A phenylalanine on one of the target's helices sits in the middle of this site, with leucines and alanines around it and charged side chains at the rim. The target is a DUF7344 domain-containing protein from Natrialbaceae, and the binder is a helical minibinder of 82 residues. All structures and outcomes here are computed, and none has been confirmed by experiment.

Target sequence: MIHTDSDSGPLSLDELFGLLAQRRRRYVLYELRDRDHVDVRELAVAIVARETNDPPDNVPEERIERVSIRLHHNDLPMLHDAKLLEYDERQGDVSASTYFELVEKYLEVAEEDEDGTSLS

Starting binder: PLSREEKIEIVRRALLRIGRRVGREGEAAEFLRFIEEYFDLDPILWEEFRGMLNAFRRAEDREDFGRLMVRIMLELGRAAAQ

Predicted complex (target, then binder):
């Protein structure tokens, strides 16, 4: 082969799976699959709702704040640097990137497993 | 009991064999690097790994291999969160 996958800048599978191994990062990507654009607070609400199996209207503000802080300082910068999403930290806006399709198939499988087994 | 290196070699051989069968050997090699980063397994997680590899030993298409990789990732991520 004349060139390799690394020449164009996509993630290797070990880098990809390292990012996806963290549950919160998967939850971010699930939300972006369904929505082209979301703000960090909306993400935090959705993530807390998934973690607690509560309706979004019923999630405590304190937990939303804790998740928002982690998203801003850890998960979103990591996913942005990996080109899986676009993160505007000044506006608190998140959108899917052109490389998002690289993870969609793995997210579908992961979501099936998480929905079917972990809640029993 | 098996050493860490012996466990990794068993996983490497199985994943490369499955990946080669379905035309994804290069991806299998990349995924093995992820496993090696997480491969500080307790005995219970090791038995789950062996079960998954055995269940997929007859994988016949590329989608089955993708499922195996995701299930391994989920188990390793869950174990690391403890």

The binder approaches with helices 2 and 4. Its Phe31, Phe34, Met69, Val70 and Met73 surround that phenylalanine, target Phe17. Mutations always refer to the binder, and each variant is built on and compared with the reference, the best design up to that point.

## E30Y and R67E

With E30Y and R67E, predicted affinity falls sharply, and no reliable complex emerges. In the reference, binder Glu30 lies against target Ser12 and Leu13 and hydrogen bonds to the Leu13 backbone, while binder Arg67 touches target Val109 and forms a salt bridge with Glu112. Tyrosine may be too bulky for the first spot, and reversing the charge at 67 could repel Glu112.

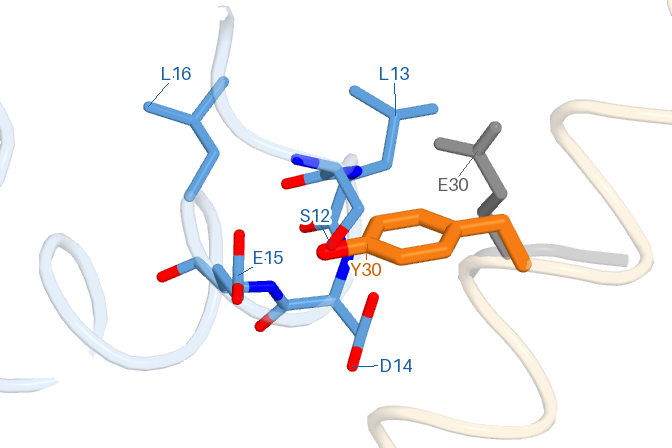
E30Y overlaid on the reference pose near target Ser12, Leu13 and Asp14, with the old side chain gray, the new one orange and target residues blue. These views use one predicted model apiece and draw its polar contacts as dashes; the text counts only contacts that most of the models share.

## F34I and V70A

F34I with V70A brings a large fall in predicted affinity and leaves the binding mode uncertain. Binder Phe34 covers target Asp14, Phe17, Gly18 and Ala21, and binder Val70 nestles among target Phe17, Tyr106, Val109 and Ala110. Both replacements are hydrophobic but smaller, so they probably leave gaps around Phe17.

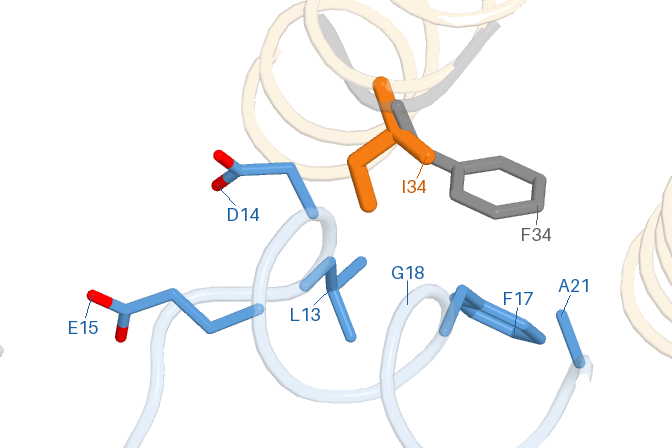
F34I overlaid on the reference pose, with target Asp14, Phe17, Gly18 and Ala21.

## G66E and E75A

When G66E is paired with E75A, predicted affinity rises. Binder Gly66 makes no lasting contact, whereas Glu66 reaches target Lys105 and Tyr106 and forms a salt bridge with the lysine. Glutamate also suits a helix better than glycine. Position 75 stays clear of the target with either residue, so Glu66 is the likelier cause, though it is not tested alone. Both mutations enter the reference.

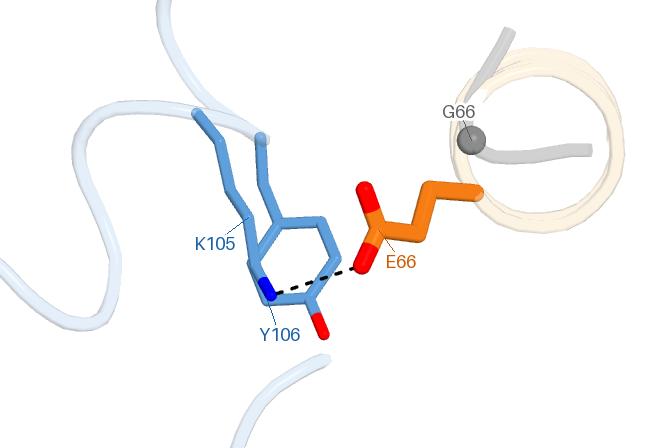
G66E beside target Lys105 and Tyr106.

## F34D and M73F

Combining F34D and M73F makes predicted affinity fall steeply, with no dependable placement of the binder. Aspartate replaces the binder's Phe34 ring with a negative charge close to target Asp14 and the nonpolar Phe17. Binder Met73 fits against target Phe17, Leu20 and Ala21, where a rigid ring may not settle as a flexible chain does.

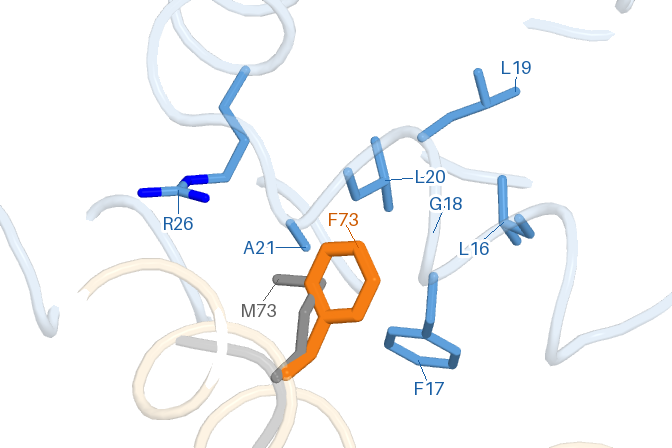
M73F overlaid on the reference pose, with target Phe17, Leu20 and Ala21.

## E30M and R71G

For E30M plus R71G, predicted affinity falls a long way, and the complex cannot be modelled with confidence. A methionine side chain cannot reproduce the hydrogen bond from binder Glu30 to the target's Leu13 backbone. Binder Arg71 only grazes target Asp113, but a glycine there could weaken helix 4.

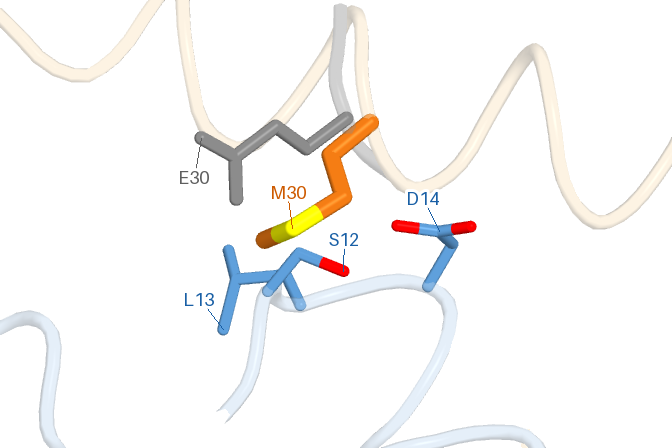
E30M overlaid on the reference pose, with target Ser12, Leu13 and Asp14.

## E66F and R71Y

E66F and R71Y make predicted affinity fall. Binder Phe66 still meets target Lys105 and Tyr106 and adds Val109, but the salt bridge is gone. Binder Tyr71 rests on target Val109 and Leu119, where arginine only brushed Asp113. Elsewhere, binder Arg67 leaves Val109, and binder Glu30 comes near the like charge of target Asp14. The added aromatic contact apparently does not make up for these changes.

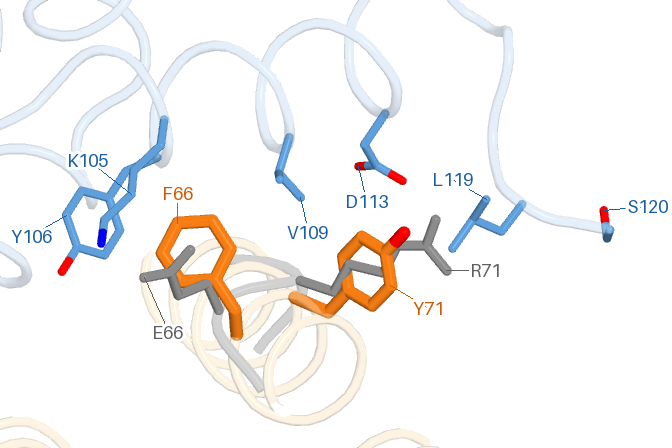
E66F and R71Y, with target Lys105, Tyr106, Val109, Asp113 and Leu119.

## E30Q and M52L

After E30Q and M52L, predicted affinity is essentially unchanged. Binder Gln30 keeps the hydrogen bond to the target's Leu13 backbone and also leans on that residue, which suggests that hydrogen bonding matters more here than negative charge. Position 52, in helix 3, is away from the target before and after. Neither mutation is kept.

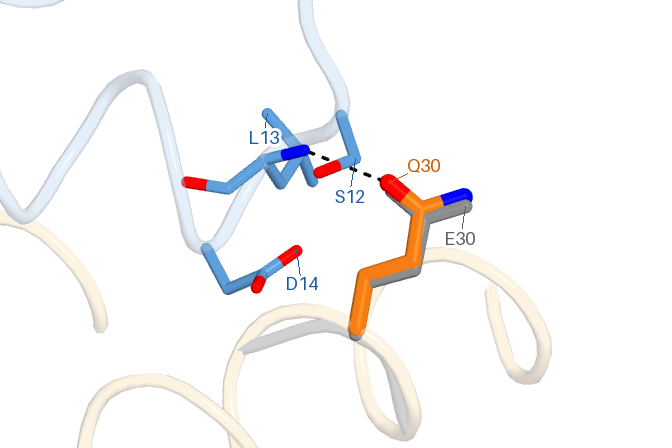
E30Q beside target Ser12, Leu13 and Asp14.

## E30K and F31L

Predicted affinity falls with E30K and F31L. Binder Lys30 touches target Leu13 without the backbone hydrogen bond, and Leu31 only skims Leu13, where Phe31 lay against target Phe17. The binder shifts: its Phe34 trades target Gly18 for Leu13, its Tyr38 reaches Phe17 and its Val70 reaches Leu20, while its Arg33 loses the salt bridge to Asp14. Residues 30 and 31 may together hold helix 2 in register.

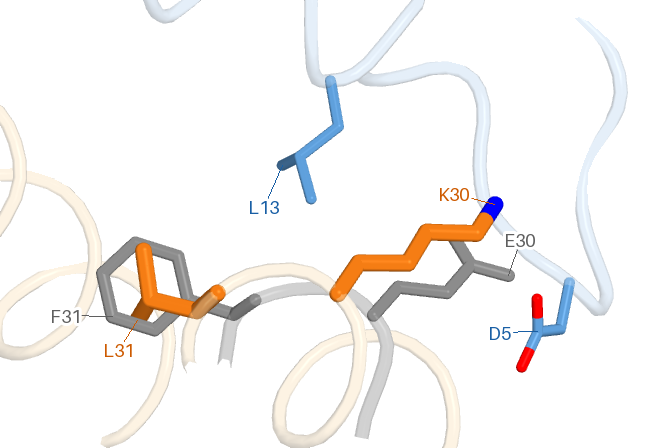
E30K and F31L near target Asp5 and Leu13, with the old binder overlaid on the new pose.

## F34H and G77W

F34H together with G77W produces a steep fall in predicted affinity, without a trustworthy pose. Histidine keeps a ring at binder position 34, but a smaller, more polar one that probably covers target Phe17 and Ala21 less well. Binder Gly77 sits just within reach of Ala21, so there may be no room for tryptophan.

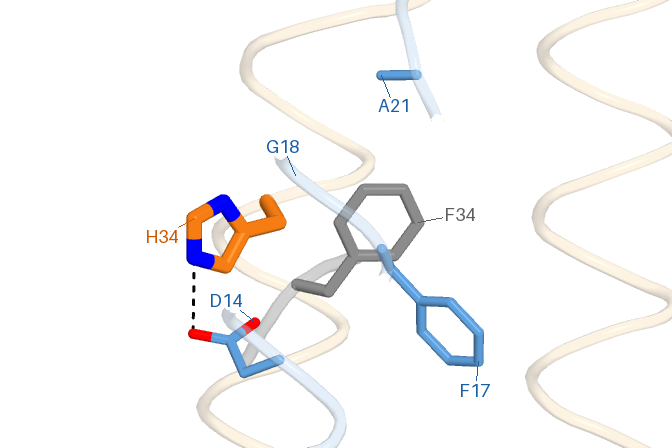
F34H with target Asp14, Phe17, Gly18 and Ala21.

## E27L and F34Q

With E27L and F34Q, predicted affinity falls heavily and the binder finds no well-defined position. Binder Glu27 rests on target Leu13, a contact that leucine might be expected to tolerate. Glutamine at 34 puts a polar amide where a ring covered target Phe17, making it the stronger suspect, although the pairing leaves this open.

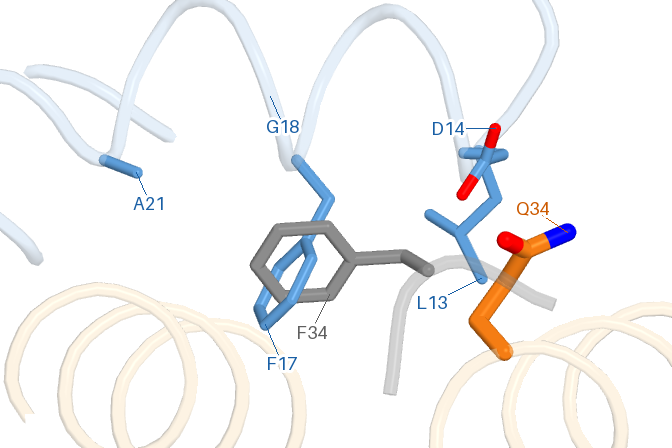
F34Q with target Leu13, Asp14, Phe17, Gly18 and Ala21.

## V11T and I44E

On introducing V11T and I44E, predicted affinity rises. Neither binder position, in helices 1 and 3 respectively, has a persistent contact with the target before or after, and binder Arg67 even loses its salt bridge to target Glu112. The contacts at the mutated sites do not explain the gain, though an indirect effect on the binder's fold is possible. The reference takes on both mutations.

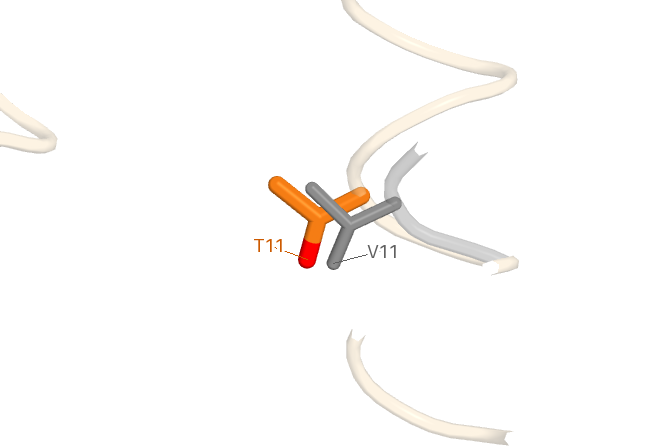
V11T, with no target residue near enough to be drawn.

## E30R and R33Y

E30R and R33Y cause predicted affinity to fall sharply, leaving no credible pose. In the current reference, binder Glu30 hydrogen bonds to the backbone of target Met1, Ile2 and Leu13, and binder Arg33 pairs with target Asp14. An arginine side chain cannot accept hydrogen bonds as glutamate does, and tyrosine cannot form the salt bridge, so two polar anchors are probably lost together.

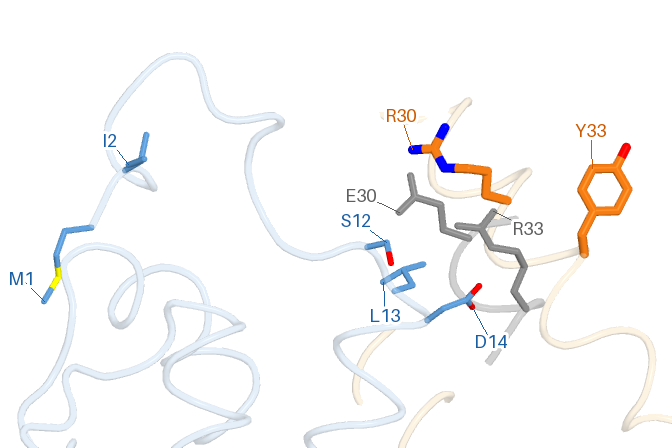
E30R and R33Y, with target Met1, Ile2, Ser12, Leu13 and Asp14.

## R71H and M73F

A large fall in predicted affinity follows R71H and M73F, and the arrangement of the complex is unresolved. Binder Arg71 now forms a salt bridge with target Asp113, which the shorter, mostly neutral histidine is unlikely to keep. M73F has now accompanied a large fall with two different partners, consistent with a poor fit against target Phe17, Leu20 and Ala21.

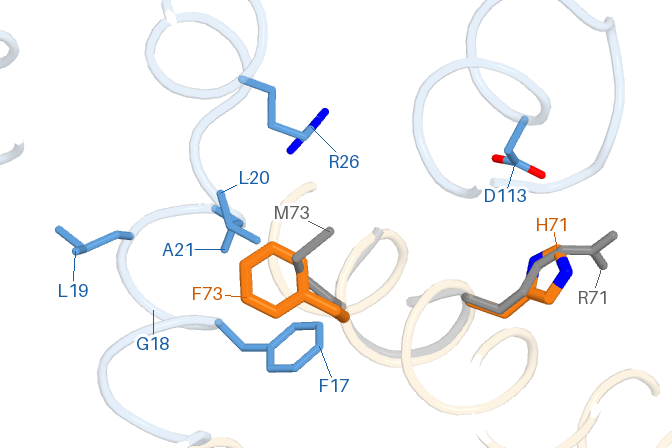
M73F and R71H overlaid on the reference pose, with target Phe17, Leu20, Ala21 and Asp113.

## E48N and R67Y

Under E48N and R67Y, predicted affinity falls. Binder Tyr67 contacts target Val109 as arginine did, and position 48 remains off the interface. However, the salt bridge between binder Arg71 and target Asp113 disappears. The new ring, one helical turn from Arg71, may disturb that pair.

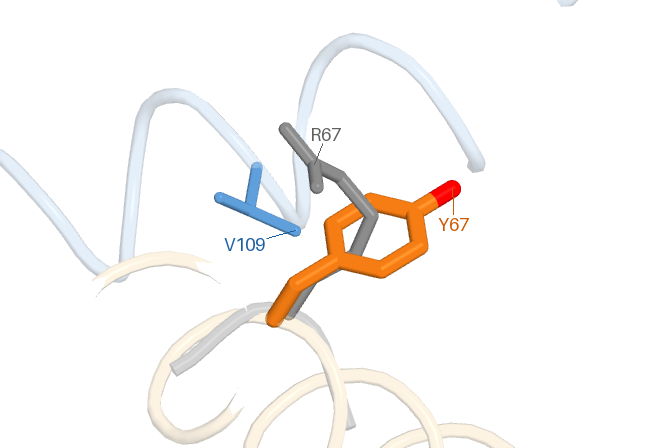
R67Y beside target Val109.

## E27A and L74M

E27A combined with L74M makes predicted affinity fall far, and no convincing pose remains. Binder Glu27 lies along target Ile2 and Leu13, which alanine is probably too short to reach. Binder Leu74 sits among target Arg26, Ala110 and Asp113, a spot that a branched side chain may fill better than a linear one.

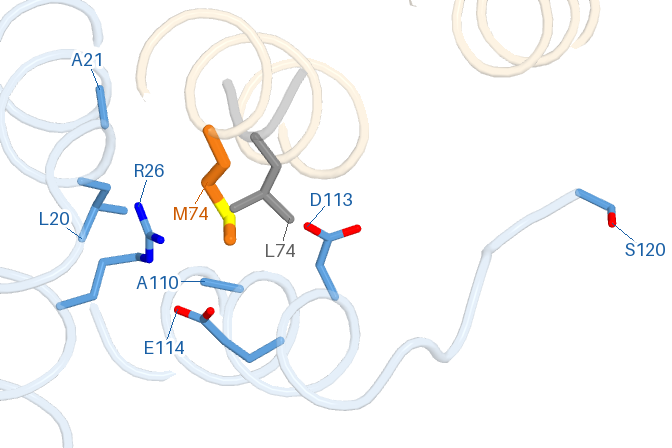
L74M with target Arg26, Ala110 and Asp113.

## E30A and E66G

With E30A and E66G, predicted affinity falls greatly. Binder Ala30 makes only glancing contact with target Leu13 and Asp14, giving up the backbone hydrogen bonds. Binder Gly66 no longer reaches target Lys105 or Tyr106. The pose moves, and binder Val70 comes off target Phe17, suggesting that these outer polar contacts help keep the hydrophobic center seated.

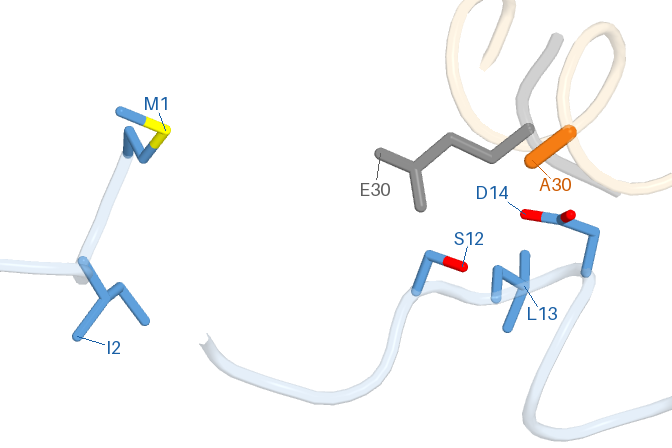
E30A with target Met1, Ile2, Ser12, Leu13 and Asp14.

## E27K and R78Y

Predicted affinity falls steeply for E27K with R78Y, and the docking becomes unreliable. The first mutation reverses the charge where binder Glu27 meets target Ile2 and Leu13, while binder Arg78 has no regular contact to lose. Glu27 has no salt bridge with the target, so the contacts do not account for a loss this large.

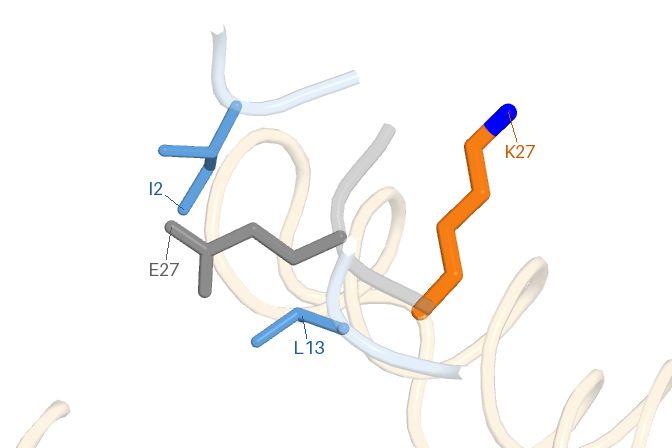
E27K overlaid on the reference pose, with target Ile2 and Leu13.

## The resulting design

The best design overall carries V11T, I44E, G66E and E75A. Its predicted affinity is far above that of the starting binder, and its interface is modelled with confidence.

Final binder: PLSREEKIEITRRALLRIGRRVGREGEAAEFLRFIEEYFDLDPELWEEFRGMLNAFRRAEDREDFERLMVRIMLALGRAAAQ

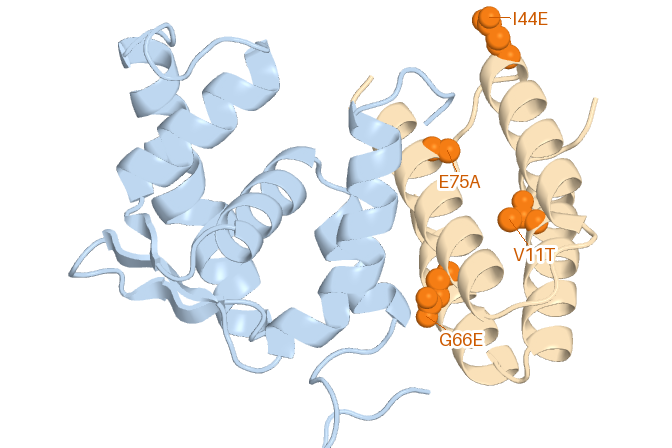
The whole final complex, with the target pale blue, the binder pale orange and the side chains that differ from the start as orange spheres.

## What the target wants

The predictions favor a closely fitted hydrophobic center around target Phe17, made of binder Phe31, Phe34, Met69, Val70 and Met73, with Leu74 beside it. Because mutations come in pairs, each preference is an inference, but position 34 appears to need a large nonpolar ring, 73 a flexible nonpolar chain, and 70 and 74 their branched side chains.

At the rim, they favor specific polar partners. Binder position 30 suits a hydrogen bond acceptor for the target's Leu13 backbone, either glutamate or, in the one setting tried, glutamine. Binder Arg33, Glu66 and Arg71 pair with target Asp14, Lys105 and Asp113, respectively. Binder Glu27 and Arg67 are also worth keeping, since every variant that replaces either has lower predicted affinity.

The predictions argue against shrinking the central side chains or making them polar, putting a ring at 73, removing the acceptor at 30, and exchanging the rim's charged residues for aromatic ones.